Substitutions in a minibinder against a CopG family protein

The target is a bacterial ribbon-helix-helix protein of the CopG family.

Target sequence: MKTSEEEPKLRLRERPVQSVTVRIPEEVLDSLGQVANARDMSVDALMRYYIGQGIRQDLARLFADRMFDTTAAVLARHLHSEEEVSLILEEIREAASAR

Starting binder sequence: SKKEIIKRLIDKVIKFLESAKEYVENEEDDPEDQLKQINFLIALFKLLKKNPDIKIDEEYKKELKDNIELYMDVGDEEVEITEEEIDELLSLFN

The predicted pose of the binder on its target:
Amino acid sequence: MKTSEEEPKLRLRERPVQSVTVRIPEEVLDSLGQVANARDMSVDALMRYYIGQGIRQDLARLFADRMFDTTAAVLARHLHSEEEVSLILEEIREAASAR
Amino acid sequence: SKKEIIKRLIDKVIKFLESAKEYVENEEDDPEDQLKQINFLIALFKLLKKNPDIKIDEEYKKELKDNIELYMDVGDEEVEITEEEIDELLSLFN
Repeated sequence: MKTSEEEPKLRLRERPVQSVTVRIPEEVLDSLGQVANARDMSVDALMRYYIGQGIRQDLARLFADRMFDTTAAVLARHLHSEEEVSLILEEIREAASAR
Repeated sequence: SKKEIIKRLIDKVIKFLESAKEYVENEEDDPEDQLKQINFLIALFKLLKKNPDIKIDEEYKKELKDNIELYMDVGDEEVEITEEEIDELLSLFN
């Protein structure tokens, strides 16, 4: 069990923003309020955290194979050896799968 | 020199990604895909550091930048990378 003061905290960097309006069931909004209070966060910050986590998970899943393919294309244009390209791609794949 | 600037900026990006990795491992649910993405990015920037003459097009630069930016709201506040630093680094591979 860790003390809460030693854990990384969510922070919001300065970036261009746009306001949007969403309709949220009242009981869900109440639950967001309870969680935000327990975490010592504003409801706004908690919602942005949940959205960010969901987007990171979904985009990482959608782009896993695409990043490998686009990297292979970059290496093929730069390197003169298909064998060297294949060895480097294998190393990247192994590193990506490491825990 | 160009190589020294690349080394400095890539080391900074990798340190940022390692901080984001630690956060994701400890604080997010089902992080397997995010960890793979972060590990891939780390391996890629190590490759770029070894091969400073590689040319990458604007589409690939955008992909790299977008993937790094997914993690800019998490991790250790003392380990930062700015949008300007990312742009500077990627411009060295024109």

All structures and binding outcomes here are predictions from modeled complexes, not measurements.

1. According to the prediction, changing the binder's loop aspartate 29 to glutamate makes it no better or worse at holding the target. Either acid only grazes target Gln53 and Gln57, so the extra length seems to add nothing. The starting design remains the running best.

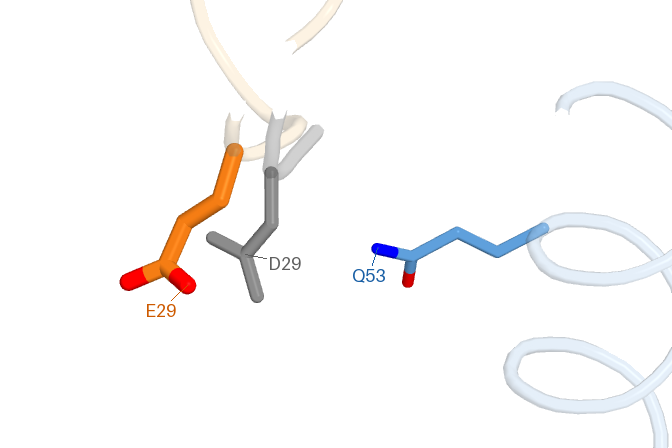
Aspartate 29 to glutamate beside target Gln53, with the old side chain gray, the new one orange and target residues blue. Throughout, dashed lines are the polar contacts of just the one model drawn; a bond that most other predictions lack is treated as absent in the text.

2. Predicted affinity with loop aspartate 73 to methionine is compromised. The aspartate lies at the edge of target Arg11, Arg13 and Arg15, whereas methionine finds no lasting partner, and binder Met72 lets go of Arg13. Negative charge probably suits this basic patch even without close contact.

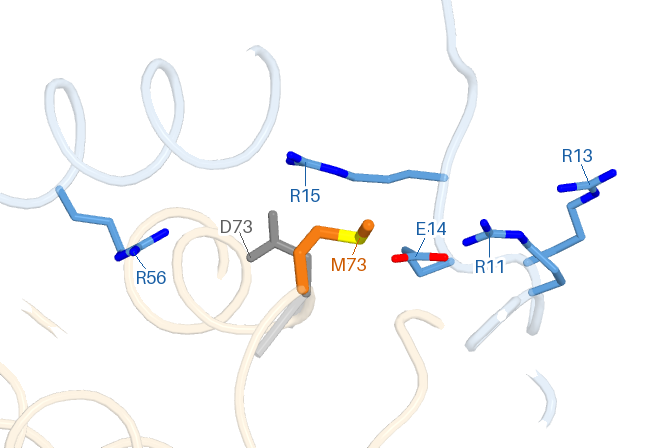
Aspartate 73 to methionine, with target Arg11, Arg13, Arg15 and Arg56.

3. Set against the running best, the aspartate 57 to tryptophan design is indistinguishable in predicted binding. This loop position trades a salt bridge with target Arg77 for packing against Ala73, Val74 and Arg77. The broad ring may repay the lost charge pairing, but it is not kept.

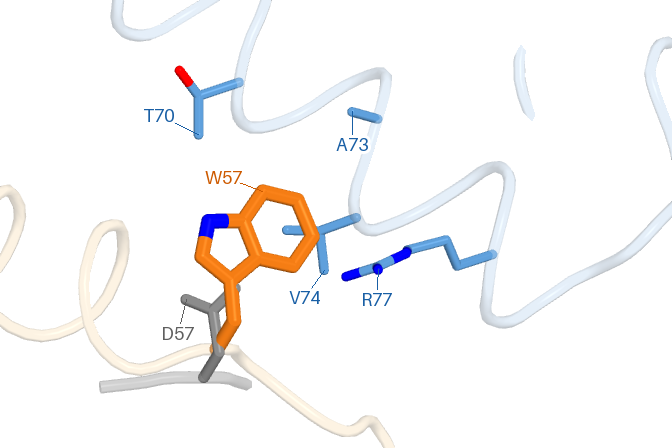
Aspartate 57 to tryptophan, with target Ala73, Val74 and Arg77.

4. Computationally, the binder carrying leucine 35 to methionine in helix 2 binds comparably to the running best. Both side chains merely brush target Ala96, which likely leaves little to gain from another hydrophobic residue. Leucine stays.

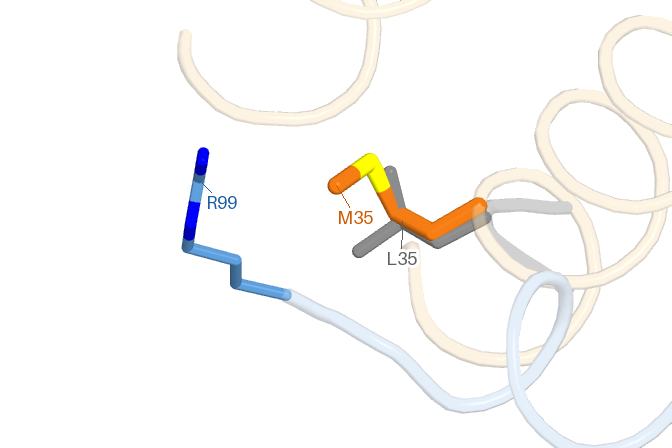
Leucine 35 to methionine, with target Arg99.

5. I'd call glutamate 28 to tryptophan plus phenylalanine 40 to alanine a heavy loser for predicted binding. In the running best, the binder's loop Glu28 pairs with target Arg56, and its helix 2 Phe40 rests against target Met67, Phe68, Ile92 and Ala96. The variant cannot be placed reliably, so I can only infer that it suffers from losing a charge pair and vacating a hydrophobic patch.

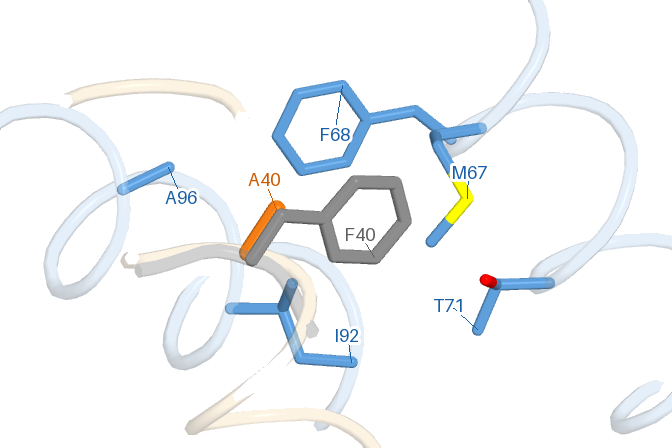
Phenylalanine 40 to alanine, with target Met67, Phe68, Ile92 and Ala96.

6. The prediction has leucine 70 to lysine, in helix 3, making the binder worse at holding the target. Leucine lies against target Arg56 and Leu59 and makes a backbone hydrogen bond to Arg56. Lysine keeps no stable contact, and the binder sits differently, plausibly because a positive charge is unwelcome beside arginine and leucine.

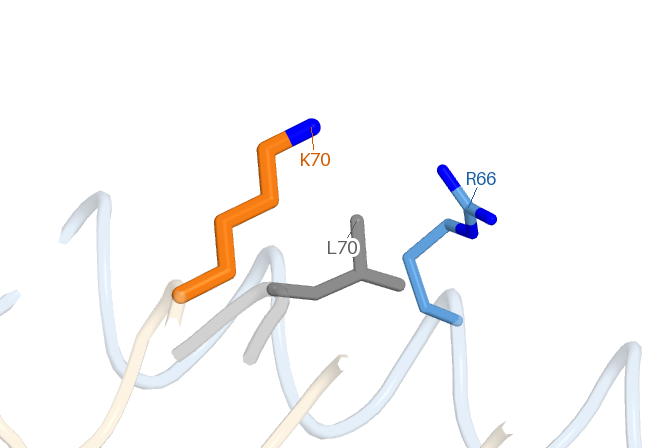
Leucine 70 to lysine, with target Arg66 and the old binder laid onto the new pose.

7. For asparagine 39 to valine with lysine 55 to serine, expected affinity is compromised. On binder helix 2, valine touches target Ala95 and Ala96 but cannot reproduce asparagine's hydrogen bond to the Ala98 backbone. The loop serine gains a backbone hydrogen bond to target His78. The lost bond may be the cost, though neither substitution is tested alone.

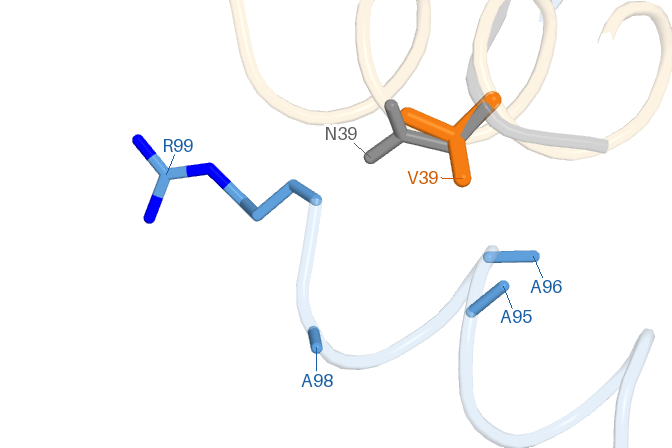
Asparagine 39 to valine, with target Ala95, Ala96 and Ala98.

8. Glutamate 28 to tryptophan alone is compared with the running best, and its modeled binding is inferior. The ring lies against target Gln53 and Arg56, but the salt bridge to Arg56 is gone, suggesting that bulk cannot replace charge. The drop is smaller than in design 5, which implies that alanine 40 adds damage there.

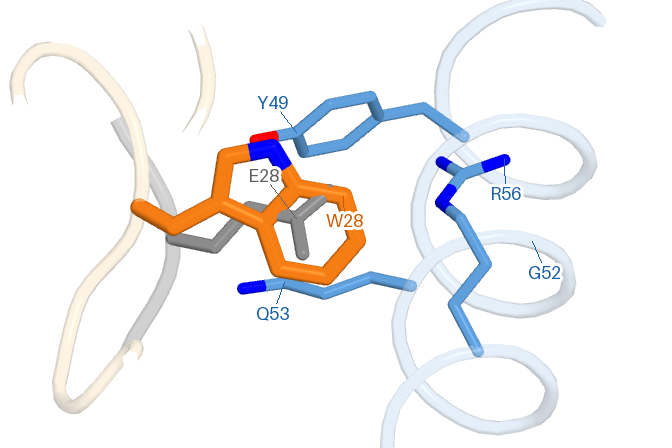
Glutamate 28 to tryptophan, with target Tyr49, Gln53 and Arg56.

9. In the computation, the binder carrying isoleucine 56 to serine and aspartate 57 to asparagine binds very unfavorably compared with the running best. This loop gives up a hydrophobic residue that skims target Val74 and the charge that pairs with target Arg77. No trustworthy placement emerges, and the blame cannot be divided between the substitutions.

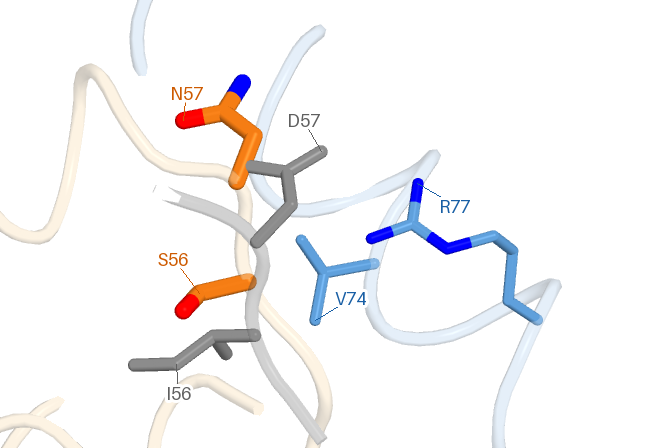
Isoleucine 56 to serine and aspartate 57 to asparagine, laid onto the earlier design's pose, with target Val74 and Arg77.

10. I'd call tyrosine 23 to phenylalanine plus methionine 72 to glutamine a winner for predicted binding. On binder helix 1, phenylalanine keeps the contact with target Tyr49 but not Pro8. The loop glutamine retains methionine's packing against target Arg13, adds a hydrogen bond to it and reaches Arg15. Binder Asp73 also gains a salt bridge with target Arg48. Better polar pairing may help, but neither substitution can take sole credit. Both carry forward as the new running best.

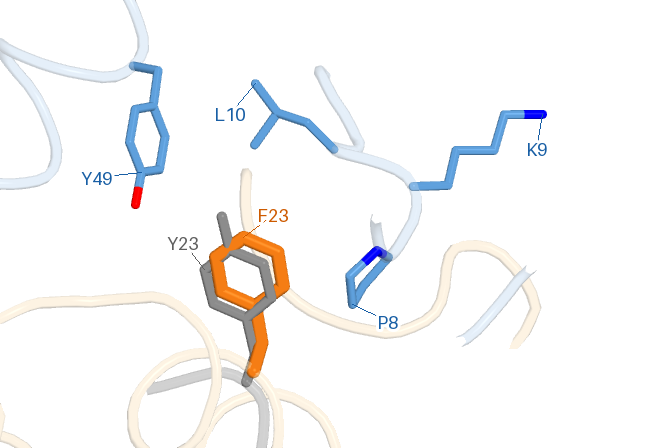
Tyrosine 23 to phenylalanine, with target Pro8, Leu10 and Tyr49.

11. According to the prediction, tyrosine 60 to phenylalanine in helix 3 neither tightens nor loosens the binder's hold. The ring still lies against target Met67, Thr70 and Val74, while contact with Thr71, hydrogen bond included, disappears. The hydroxyl looks dispensable, though tyrosine is retained.

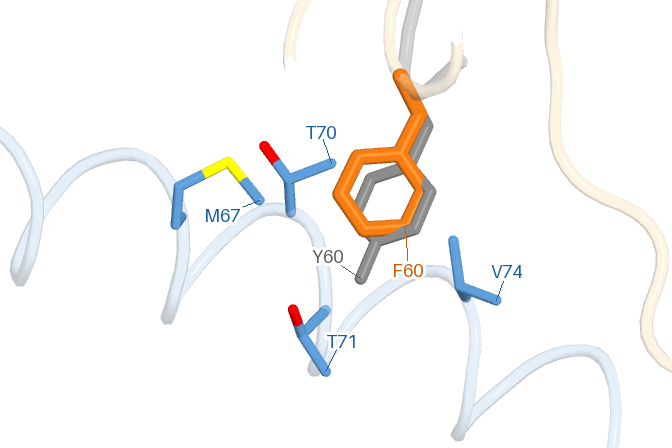
Tyrosine 60 to phenylalanine, with target Met67, Thr70, Thr71 and Val74.

12. Predicted affinity for glutamine 72 to leucine is unaltered. Leucine touches target Arg13 without the hydrogen bond or the Arg15 contact, and binder Asp73 switches from target Arg15 and Arg48 to Arg56. The loop seems able to find alternative partners. Glutamine stays.

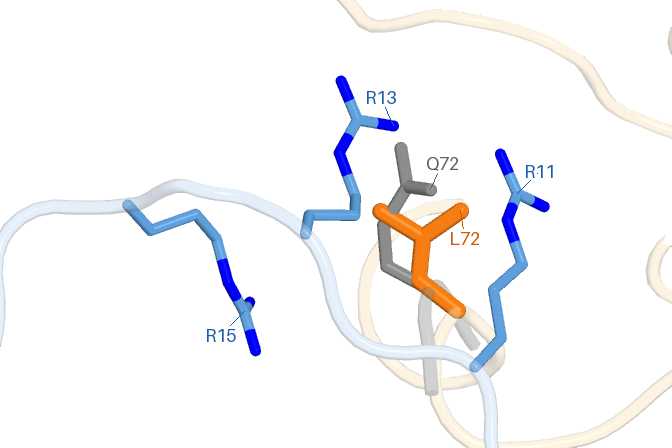
Glutamine 72 to leucine, with target Arg11, Arg13 and Arg15.

13. Set against the running best, glutamate 28 to methionine with glutamate 63 to phenylalanine is far inferior in computed binding. Binder position 28 still touches target Gln53 but loses its Tyr49 hydrogen bond and Arg56 salt bridge. Position 63, on binder helix 3, keeps target Met67 but loses its Arg66 salt bridge. Removing these charge pairs is the likely cause, with each one's share unknown.

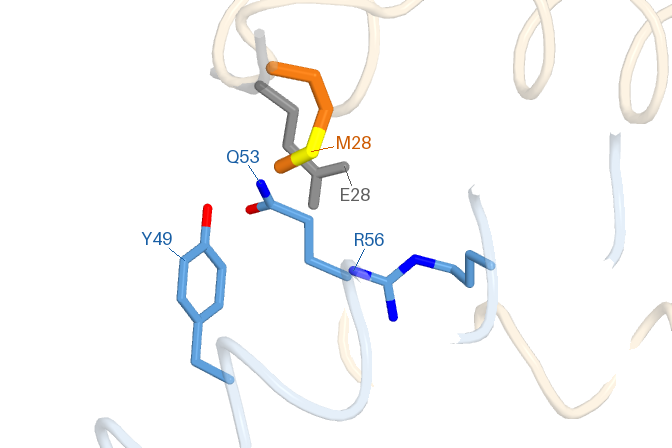
Glutamate 28 to methionine, with target Tyr49, Gln53 and Arg56.

14. Computationally, the binder with aspartate 57 to methionine binds much less favorably than the running best. Methionine cannot form the salt bridge to target Arg77, and the complex has no dependable arrangement. Yet tryptophan drops that bridge harmlessly in design 3, so charge alone is no explanation. Perhaps methionine lacks the ring's compensating packing, although the background sequence also differs.

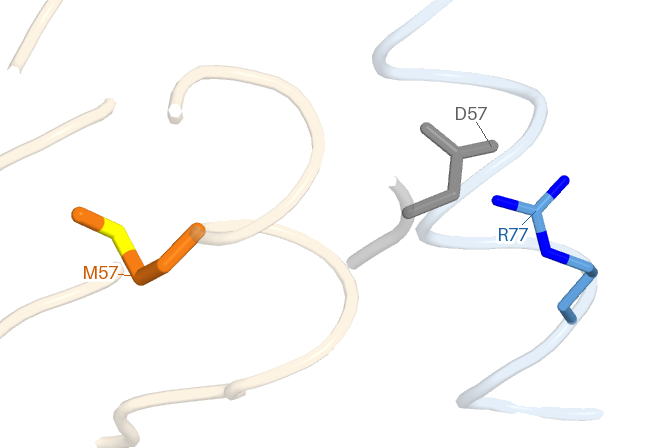
Aspartate 57 to methionine, laid onto the earlier design's pose, with target Arg77.

15. I'd call glutamine 72 to histidine neutral for predicted binding. Histidine keeps the contact with target Arg15 and loses Arg13. Together with design 12, this suggests that glutamine's hydrogen bond is not essential. The running best is unchanged.

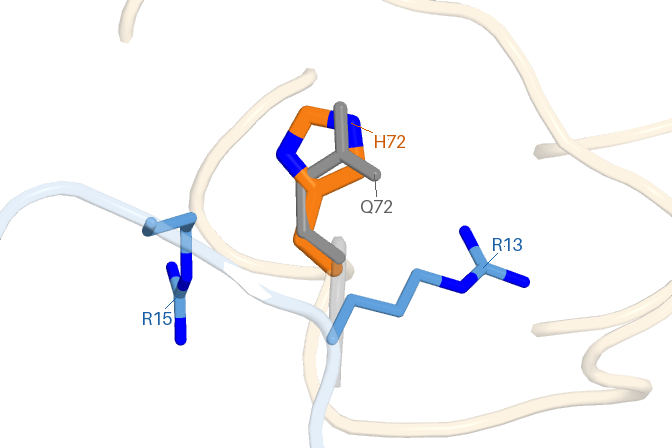
Glutamine 72 to histidine, with target Arg13 and Arg15.

16. The prediction leaves the binder no better or worse at holding the target after aspartate 53 to glycine. Either loop residue only skirts target His78, so the side chain probably contributes little. Aspartate is kept.

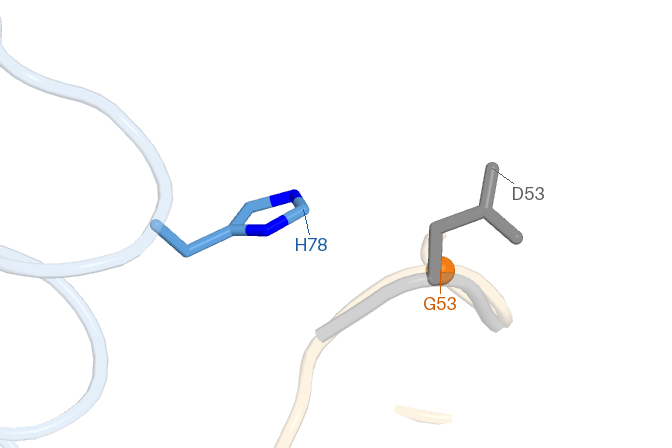
Aspartate 53 to glycine, with target His78.

17. Expected affinity with loop glutamate 80 to aspartate is unaltered. Glutamate has no persistent partner in the running best, while aspartate forms a salt bridge with target Arg13. Changes elsewhere, including lost packing of binder Leu70 against target Arg56, may cancel the gain. The substitution is not adopted.

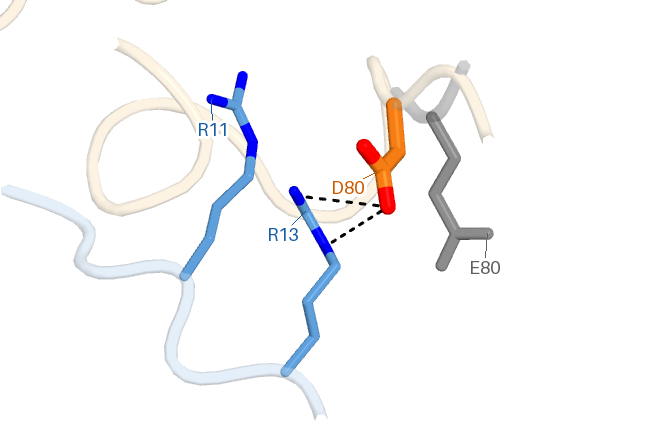
Glutamate 80 to aspartate, with target Arg11 and Arg13.

18. The phenylalanine 40 to methionine design is set against the running best, and its predicted binding is superior. Methionine keeps target Met67 and Phe68, gains Ala64, and gives up Phe63, Ile92 and Ala96. Along the same helix, binder Gln37 now reaches target Ala64, and binder Leu44 meets target Met67 and Ile92. A flexible hydrophobic side chain may let helix 2 settle more comfortably. This substitution is carried forward.

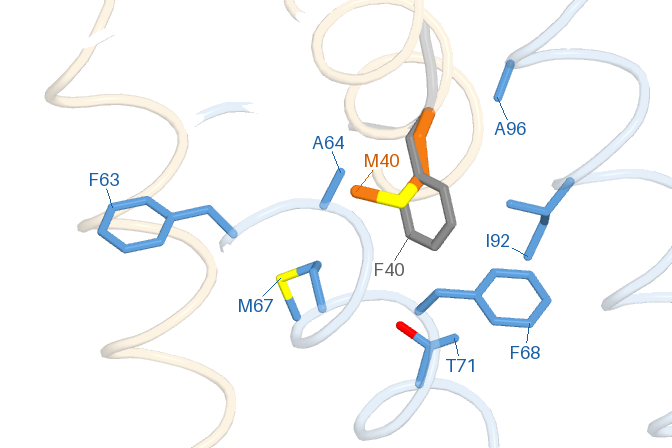
Phenylalanine 40 to methionine, with target Ala64, Met67, Phe68 and Ile92.

The overall best is design 18, combining tyrosine 23 to phenylalanine, phenylalanine 40 to methionine and methionine 72 to glutamine. It is predicted to bind far better than the starting design, with a confidently modeled interface.

Final binder sequence: SKKEIIKRLIDKVIKFLESAKEFVENEEDDPEDQLKQINMLIALFKLLKKNPDIKIDEEYKKELKDNIELYQDVGDEEVEITEEEIDELLSLFN

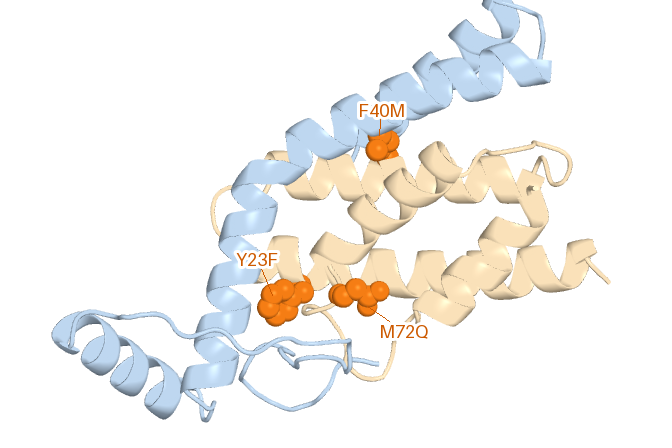
The whole final complex, with the target pale blue, the binder pale orange and side chains that differ from the start as orange spheres.

For this target, the predictions favor a hydrophobic center flanked by acids that face its arginines. In the center, binder position 40 does better with methionine than phenylalanine against target Met67 and Phe68. Binder Leu70 suits target Arg56 and Leu59, and either tyrosine or phenylalanine serves at binder position 60.

Around that center, they favor keeping binder Glu28 opposite target Arg56, and binder Asp73 near the target's basic loop. Support for binder Phe23, Asn39, Ile56 and Glu63 comes only from paired substitutions. Binder position 72 accepts glutamine, leucine or histidine, and position 57 accepts aspartate or, in the starting background, tryptophan.

The predictions argue against hydrophobic replacements for the binder's acids at 28 and 73, lysine at 70, methionine at 57 and probably alanine at 40. The substitutions tried at its peripheral positions 29, 35, 53 and 80 make little predicted difference.